# Designing a minibinder for a glutaredoxin surface

How does a small protein hold a surface that mixes exposed backbone, greasy side chains and charges? Backbone groups need hydrogen-bond partners, nonpolar groups need close packing, and charges are costly to take out of water. This site poses all three problems. The target is a glutaredoxin family protein from a Spirochaetota bacterium, and the binder has 69 residues. Every structure and outcome here is a computer prediction, with no experimental check.

Target sequence: MIENITFTYRDGSHDAGNVTVYALSTCGHCKRALNFLDSNSVKYRFVYVDLLPSEEKNKLKDYLVQKSNMYVAFPFLVIDDNTFFTGFIEEEWRRMLKLEK

Starting binder: NKKLYYLFLRFDKETDDVEVTVEDENGNQVDHFYMTPPDSDDEQVAGAKQIARLKLGDDDAEFVVEHVQ

Predicted starting complex, target first:
Amino acid sequence: MIENITFTYRDGSHDAGNVTVYALSTCGHCKRALNFLDSNSVKYRFVYVDLLPSEEKNKLKDYLVQKSNMYVAFPFLVIDDNTFFTGFIEEEWRRMLKLEK
Amino acid sequence: NKKLYYLFLRFDKETDDVEVTVEDENGNQVDHFYMTPPDSDDEQVAGAKQIARLKLGDDDAEFVVEHVQ
């Protein structure tokens, strides 16, 4: 379980539910995804998985694979603990977050 | 017409993830991402292809796969 993950929270006027991004701190696509959320005023939280202690990092990765039943690429998007999307694709994130085209 | 790409898979010791580099048939890098490694080499290749097709927007993309150090 991953109950003890400390997330960074970003406020915003667009509330699409409980939006969580699992990212890597050295990943350019992850930075682009976070900038996309900020630019669209999305309320979300995130964590840099690669900066977690190894045991917590590995447990989290296993959890994400098992919970989503997906191949997990970073950034990994979770909404309301039951909706998942692997990797950043702006058009798909826009659709899932109910943002206007 | 199916498009051909190259996938280069490298284990990244700093993140413990698989770095996937995607090149078009001319050798130009068109995508680059990290994925959590599955338990087997076969699943790693399958996952990299599935994610690459999704990011390229080309469900019919074909890949030449290389594992790099």

At the outset, the binder's third strand and the loop after it pair with the backbone of target Val72 and Phe74. Its helix lies against target Tyr71, Ala73 and Ile89, while its second strand faces target Lys57 and Lys61.

Each design is compared with the incumbent, the best design so far, and its swaps carry forward only if it takes that place. Target residues are always marked as such; all others belong to the binder.

## The charged edge and the helix

Design 1. How does binding shift, if at all, with Asp16Ser and Ala46Pro? Asp16 forms a salt bridge with target Lys57, and Ala46, in the helix, grazes target Tyr71.

Prediction: It shifts sharply downward, and no reliable bound arrangement emerges. Serine cannot supply the charge and proline tends to disrupt helices, so either could be responsible.

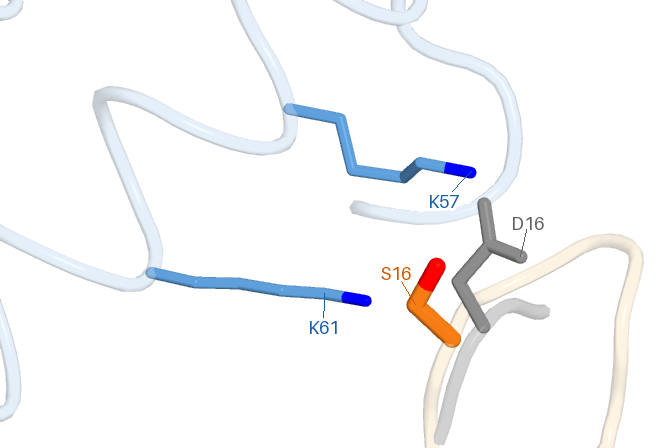
Asp16Ser is overlaid on the incumbent's pose near target Lys57 and Lys61, with the old side chain gray, the new one orange and target residues blue. These views use one predicted model apiece and draw its polar contacts as dashes; a bond that most other predictions lack is treated as absent in the text.

Design 2. What is the effect of Met35Thr with Lys55Trp? Met35, on the third strand, rests on target Ala73, and Lys55, in the helix, on target Ile89.

Prediction: Negative, strongly so, with the binder's placement uncertain. Threonine may be too short to stand in for methionine, or tryptophan too bulky for its spot.

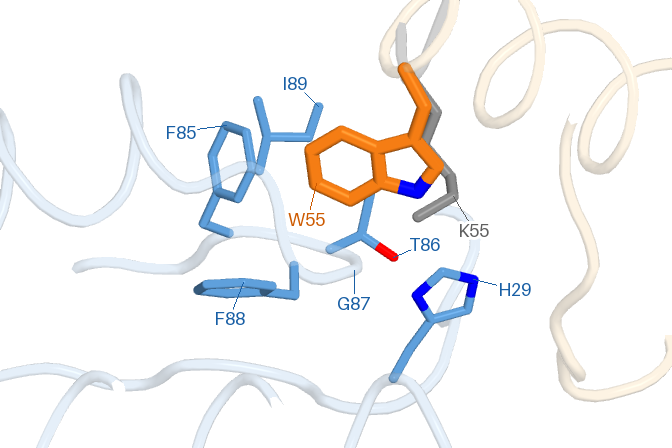
Lys55Trp is overlaid on the incumbent's pose beside target His29 and the stretch from Phe85 to Ile89.

Design 3. How do Thr15Phe and Leu54Thr look for binding? Thr15, in a loop, touches target Asp50 and makes a backbone hydrogen bond to target Lys61. Leu54, in the helix, leans on target Ile89.

Prediction: Very poor; no convincing complex forms. A ring may crowd the loop, while threonine offers less nonpolar surface than leucine.

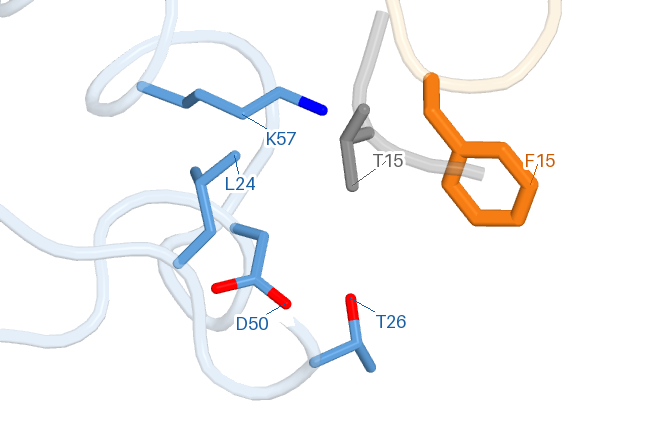
Thr15Phe is overlaid on the incumbent's pose near target Leu24, Thr26, Asp50 and Lys57.

Design 4. Do Tyr34Trp, Glu43Asn, Ile51His and Leu54Gly tighten or loosen the complex? Tyr34 touches target Leu24 and pairs with the backbone of target Phe74. Along the helix, Glu43 hydrogen-bonds to target Tyr71, Ile51 sits on target Tyr71 and Ala73, and Leu54 meets target Ile89.

Prediction: They loosen it greatly, leaving no dependable pose. Stripping nonpolar side chains from the helix is a plausible cause, though no swap can be singled out.

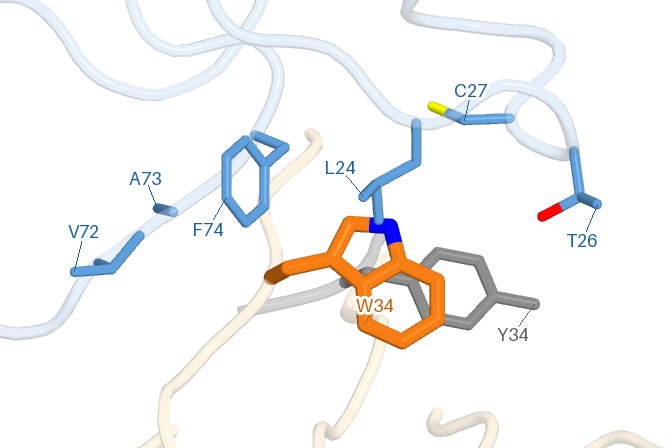
Tyr34Trp is shown with target Leu24, Thr26, Cys27, Val72, Ala73 and Phe74.

## The first strand and the helix face

Design 5. Does Leu7Ala weaken or strengthen the binder's grip? Leu7, on the first strand, has no lasting contact with the target.

Prediction: It strengthens the grip, and this design becomes the incumbent. Ala7 makes no lasting contact either. Elsewhere, Asp16 gains a backbone hydrogen bond to target Lys61, and Asp31 loses its hydrogen bond to target His29. The contacts do not explain the gain, which may reflect a small adjustment within the binder's fold.

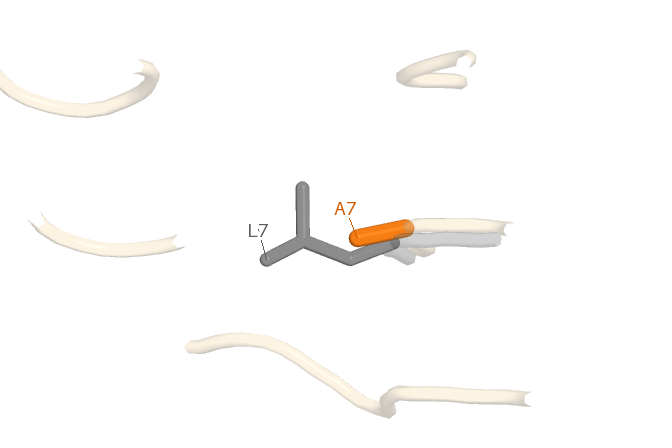
Leu7Ala is shown, with no target residue near enough to draw.

Design 6. If the incumbent acquires Ile51Met, which way does binding move? Ile51 lies against target Tyr71 and Ala73.

Prediction: Steeply downward, with no trustworthy pose. Both residues are nonpolar, so shape probably matters: compact, branched isoleucine may fit where a longer, flexible chain does not.

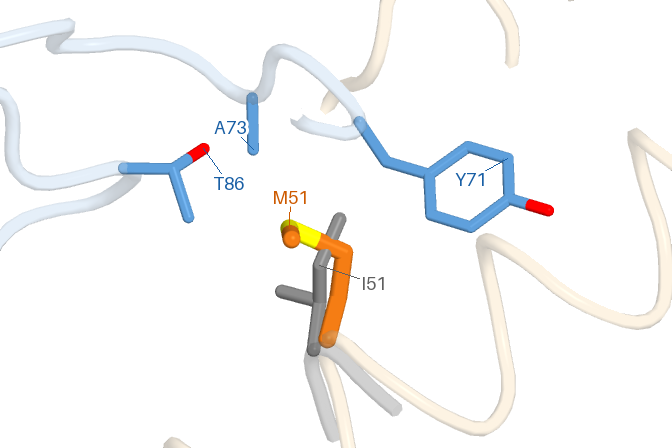
Ile51Met is shown with target Tyr71, Ala73 and Thr86.

Design 7. How does binding shift with Thr15Gln, Asp31His, Pro38Ile and Gly47Trp? Thr15 now touches target Leu24 as well as target Asp50 and Lys61, and Asp31 brushes target His29. Pro38, in a loop, rests on target Tyr71, which Gly47 in the helix only skims.

Prediction: It falls a long way, and the binder finds no settled position. Tryptophan in place of glycine could crowd the interface, but the other swaps may contribute.

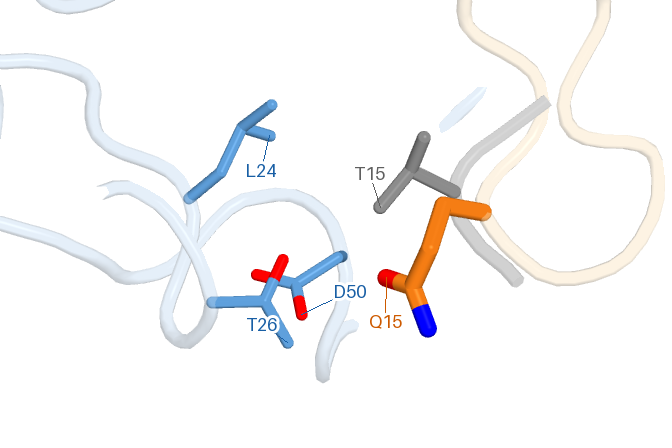
Thr15Gln is overlaid on the incumbent's pose near target Leu24, Thr26 and Asp50.

Design 8. What is the effect of Ala46Val with Gly47Asn? Both original residues sit in the helix, just within reach of target Tyr71.

Prediction: Strongly negative, without a credible docking. Larger side chains may hinder the helix's approach, and neither newcomer is a good helix former.

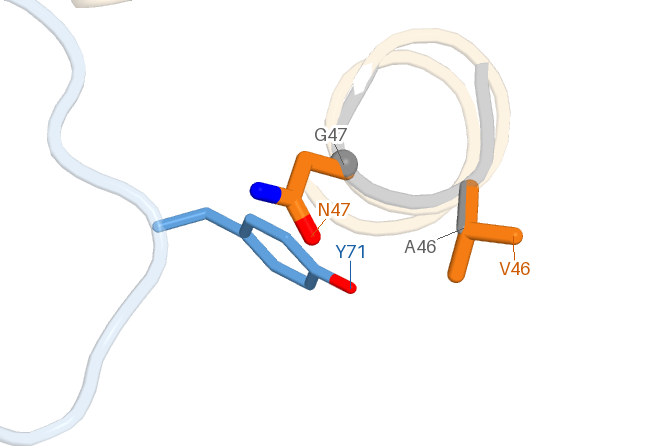
Gly47Asn and Ala46Val are overlaid on the incumbent's pose beside target Tyr71.

Design 9. How do His32Arg, Gly47Phe, Ile51Val and Lys55Phe look? His32, on the third strand, makes a backbone hydrogen bond to target His29. Gly47 skims target Tyr71, Ile51 covers target Tyr71 and Ala73, and Lys55 meets target Ile89.

Prediction: Poor; binding deteriorates greatly, although the binder still docks. Phe47 reaches target Tyr71, Val72 and Ala73, and Phe55 reaches target His29, Gly87 and Ile89. Val51 keeps only target Ala73. Arg32 loses the bond to target His29, while Asp31 regains one. Gln50 leaves target Tyr71, and Asp16 loses its backbone bond to target Lys61. The new rings may make their contacts at the expense of the existing fit.

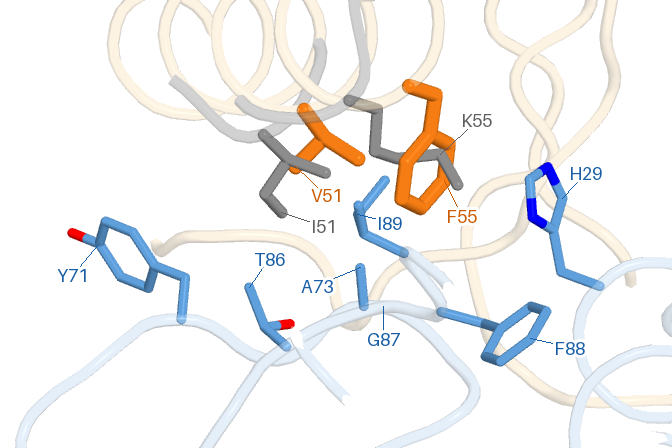
Lys55Phe and Ile51Val are shown with target His29, Tyr71, Ala73 and the stretch from Thr86 to Ile89.

## The paired strand and its neighbors

Design 10. Do Thr15Arg, Tyr34Leu, Ile51Lys and Lys55Ile tighten or loosen the complex? Thr15 and Tyr34 both touch target Leu24, with Tyr34 also reaching target Cys27. Ile51 covers target Tyr71 and Ala73, and Lys55 meets target Ile89.

Prediction: They loosen it severely, and the pose becomes unreliable. Putting a charge at the closely packed position 51 is one likely cost.

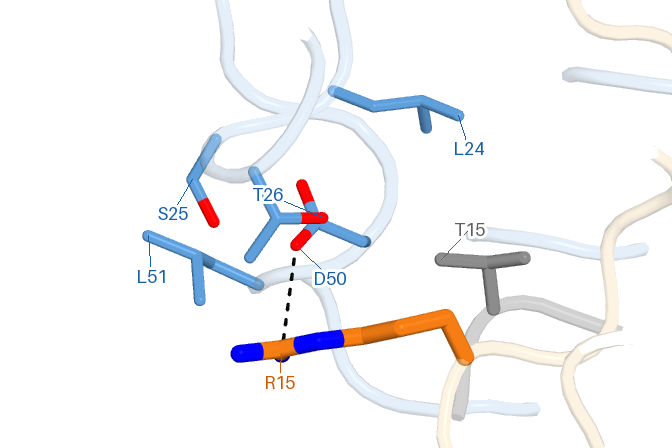
Thr15Arg is shown with target Leu24, Ser25, Thr26, Asp50 and Leu51.

Design 11. Does Tyr34Phe weaken or strengthen the grip? Tyr34 lies against target Leu24 and Cys27, and its backbone pairs with target Phe74.

Prediction: It weakens the grip. Phe34 keeps the pairing and target Leu24 but loses target Cys27, and Asp16 loses its backbone bond to target Lys61. The hydroxyl may help seat the ring in this design.

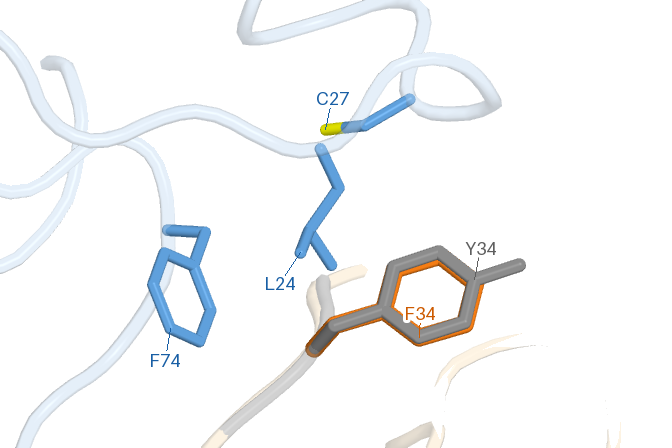
Tyr34Phe is shown with target Leu24, Cys27 and Phe74.

Design 12. If the incumbent acquires Asp17Asn and Thr36Val, which way does binding move? Asp17, on the second strand, forms a salt bridge with target Lys61 and touches target Phe74. Thr36, just past the third strand, touches target Lys61 and pairs with the backbone of target Val72.

Prediction: Steeply upward, making this the new incumbent. Asn17 holds target Lys61 through a hydrogen bond and still touches target Phe74. Val36 keeps threonine's contacts and adds packing against target Val65, Val72 and Phe74. Trading a hydroxyl for a methyl probably suits this greasy hollow, and a neutral amide may be easier to bury beside it. The swaps arrive together, so the credit is shared.

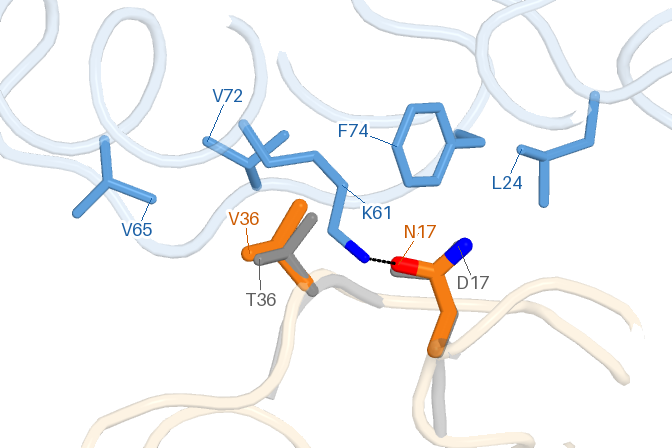
Thr36Val and Asp17Asn are shown with target Leu24, Lys61, Val65, Val72 and Phe74.

Design 13. How does binding shift with Tyr34Phe in this incumbent? Tyr34 still touches target Leu24 and pairs with target Phe74, but no longer rests on target Cys27.

Prediction: It hardly shifts, and the incumbent stays. Phe34 keeps the same contacts. The hydroxyl's value seems to depend on its surroundings, perhaps on whether the residue reaches target Cys27.

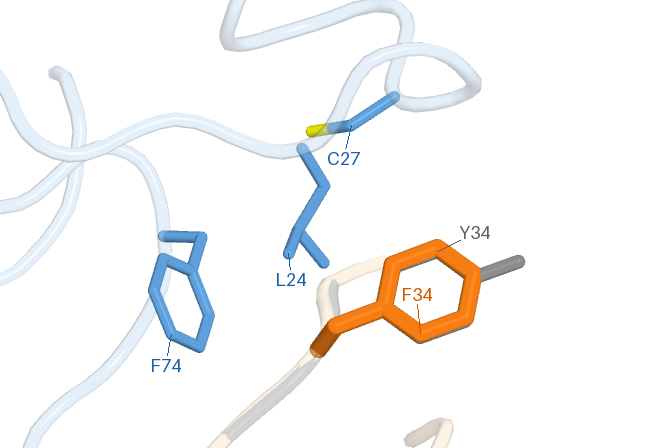
Tyr34Phe is shown again beside target Leu24, Cys27 and Phe74.

Design 14. What is the effect of Asp16Val, Phe33His, Tyr34Phe and Glu43Tyr? Asp16 bonds to target Lys57 and Lys61, and neither Phe33 nor its strand neighbor Tyr34 is far from the target: the first grazes target Ala73, the second touches target Leu24 and Phe74. Glu43 hydrogen-bonds to target Tyr71.

Prediction: Heavily negative, with no clear bound position. Tyr34Phe is neutral alone, so suspicion falls on the others, including the removal of Asp16's charge.

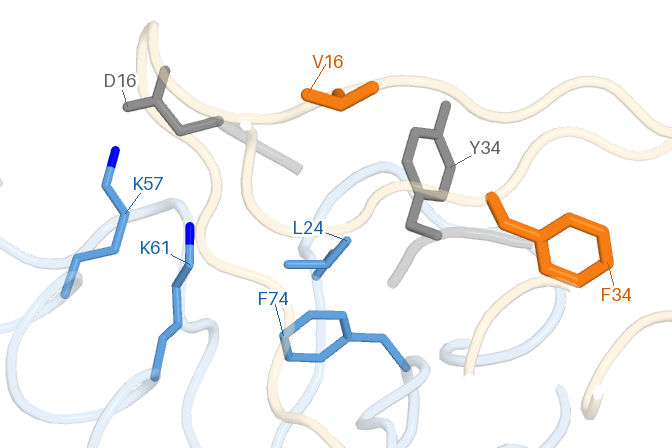
Tyr34Phe and Asp16Val are overlaid on the incumbent's pose near target Leu24, Lys57, Lys61 and Phe74.

## Around target Tyr71

Design 15. How do Asp31Leu, Glu43Ser, Gly47Ser and Gln50Asp look? Asp31 brushes target His29. The other three line the helix beside target Tyr71, where Glu43 hydrogen-bonds, Gln50 packs and Gly47 makes slight contact.

Prediction: Very poor, and the docking is uncertain. Shorter side chains at 43 and 50 may leave the target's ring uncovered and the helix less stable.

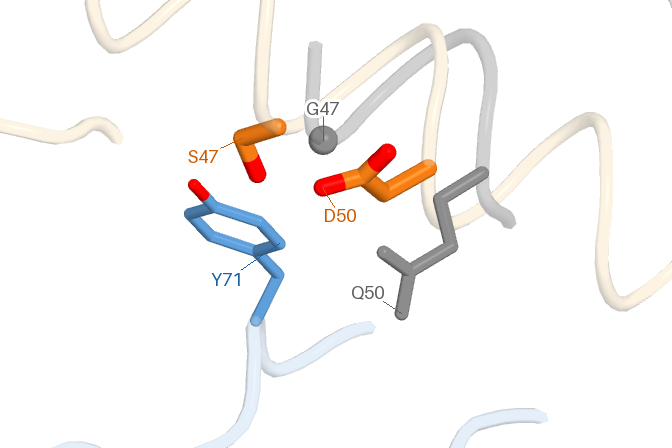
Gln50Asp and Gly47Ser are shown beside target Tyr71.

Design 16. Do Asp16Tyr, Asn17Gln, Glu43Tyr and Ile51Met tighten or loosen the complex? Asp16 and Asn17 engage target Lys57 and Lys61, while Glu43 and Ile51 both touch target Tyr71.

Prediction: They loosen it drastically, leaving no secure pose. Ile51Met, damaging alone in an earlier incumbent, could be enough to explain this.

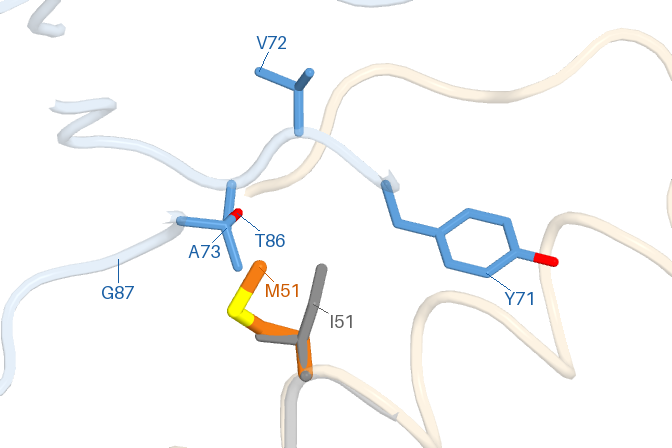
Ile51Met is overlaid on the incumbent's pose near target Tyr71, Val72, Ala73, Thr86 and Gly87.

Design 17. Do Tyr34Met and Ile51Met weaken or strengthen the grip? Tyr34 meets target Leu24 and Phe74, and Ile51 meets target Tyr71 and Ala73.

Prediction: They weaken it greatly, and no convincing complex emerges. With Ile51Met present again, this says little about whether position 34 needs a ring.

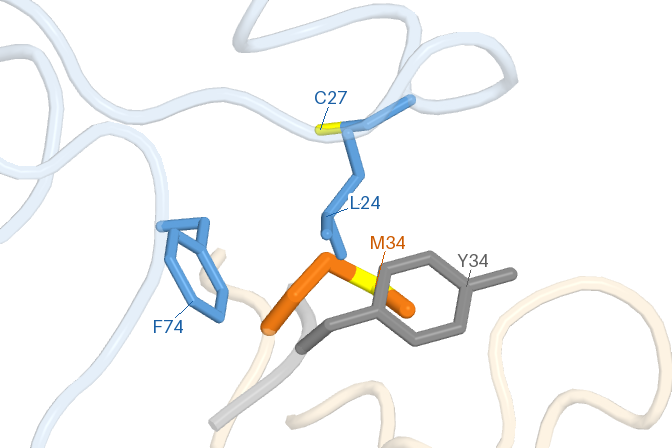
Tyr34Met is shown with target Leu24, Cys27 and Phe74.

Design 18. If the incumbent acquires Glu43Lys, which way does binding move? Glu43 both packs against and hydrogen-bonds to target Tyr71.

Prediction: Far downward, with the placement in doubt. Lysine cannot accept a hydrogen bond as glutamate does, and this incumbent may depend on that bond or on the local charge balance.

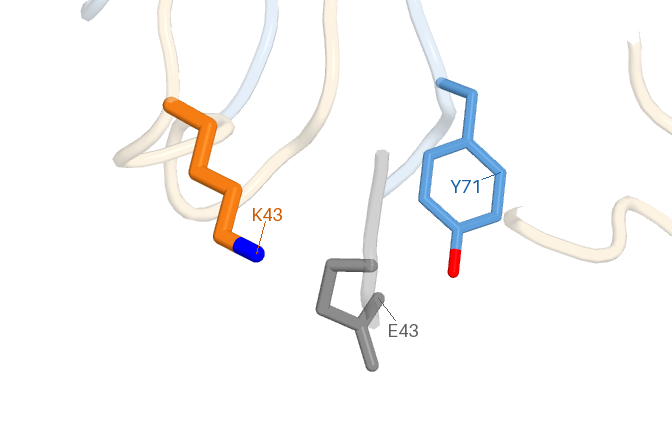
Glu43Lys is overlaid on the incumbent's pose beside target Tyr71.

Design 19. How does binding shift with Pro38Ser, Glu43Lys, Ala46Glu and Lys55Leu? Pro38 and Glu43 rest on target Tyr71, Ala46 grazes it, and Lys55 meets target Ile89.

Prediction: It shifts upward, and this design becomes the incumbent. Ser38, Lys43 and Glu46 only brush target Tyr71, but Met35 now packs against it. Leu55 sits on target Ile89, and Asp31 hydrogen-bonds to target His29 again. Leucine plausibly suits its nonpolar partner, and Glu46 could offset Lys43 one helical turn away. No swap is isolated as the cause, but together the companions overcome the harm Glu43Lys does alone.

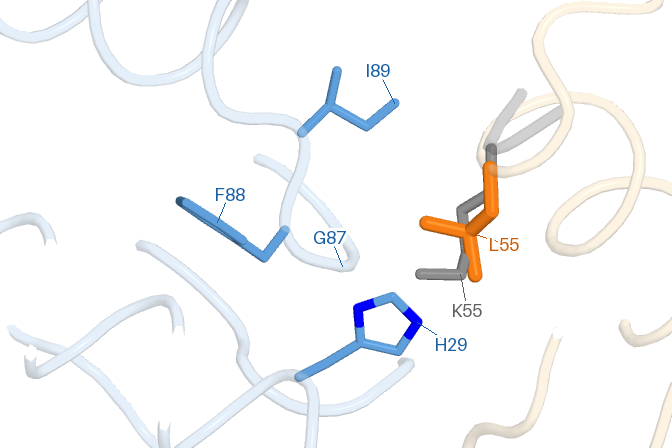
Lys55Leu is shown with target His29, Gly87, Phe88 and Ile89.

## What this target wants

Design 19 is the best overall, with a confidently modelled interface and far better predicted binding than the start. It carries Leu7Ala, Asp17Asn, Thr36Val, Pro38Ser, Glu43Lys, Ala46Glu and Lys55Leu.

Final binder: NKKLYYAFLRFDKETDNVEVTVEDENGNQVDHFYMVPSDSDDKQVEGAKQIARLLLGDDDAEFVVEHVQ

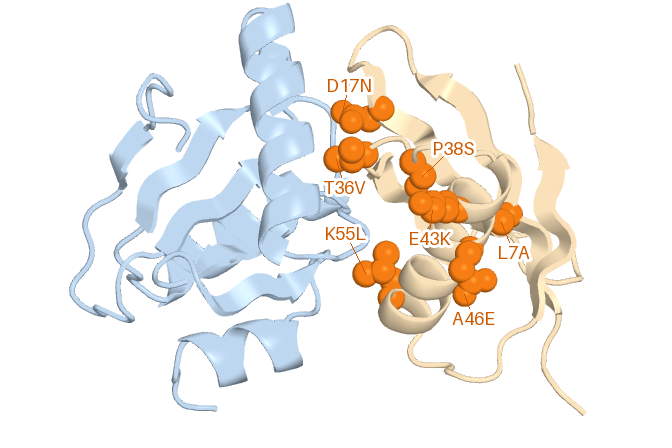
The whole final complex is shown with the target pale blue, the binder pale orange and side chains that differ from the start as orange spheres.

The predictions favor backbone pairing from binder positions 34 and 36 to target Phe74 and Val72, with nonpolar packing around it. Position 34 suits an aromatic ring against target Leu24, with tyrosine the safer choice. Position 36 suits valine, beside target Val65, Val72 and Phe74. Met35 and Ile51 cover target Tyr71 and Ala73, Gln50 adds to the cover on target Tyr71, and leucines at 54 and 55 meet target Ile89.

At the polar edge, the favored design has aspartate at 16 for target Lys57, asparagine at 17 for target Lys61, and aspartate at 31 for target His29. These choices are not tested singly.

The predictions argue most directly against methionine at 51 and against lysine at 43 without accompanying changes. Designs that enlarge Thr15 or Gly47, replace Asp16 or shrink Leu54 also fare badly, though always alongside other swaps. Overall, the models favor a close fit over added bulk, with each swap judged among its neighbors.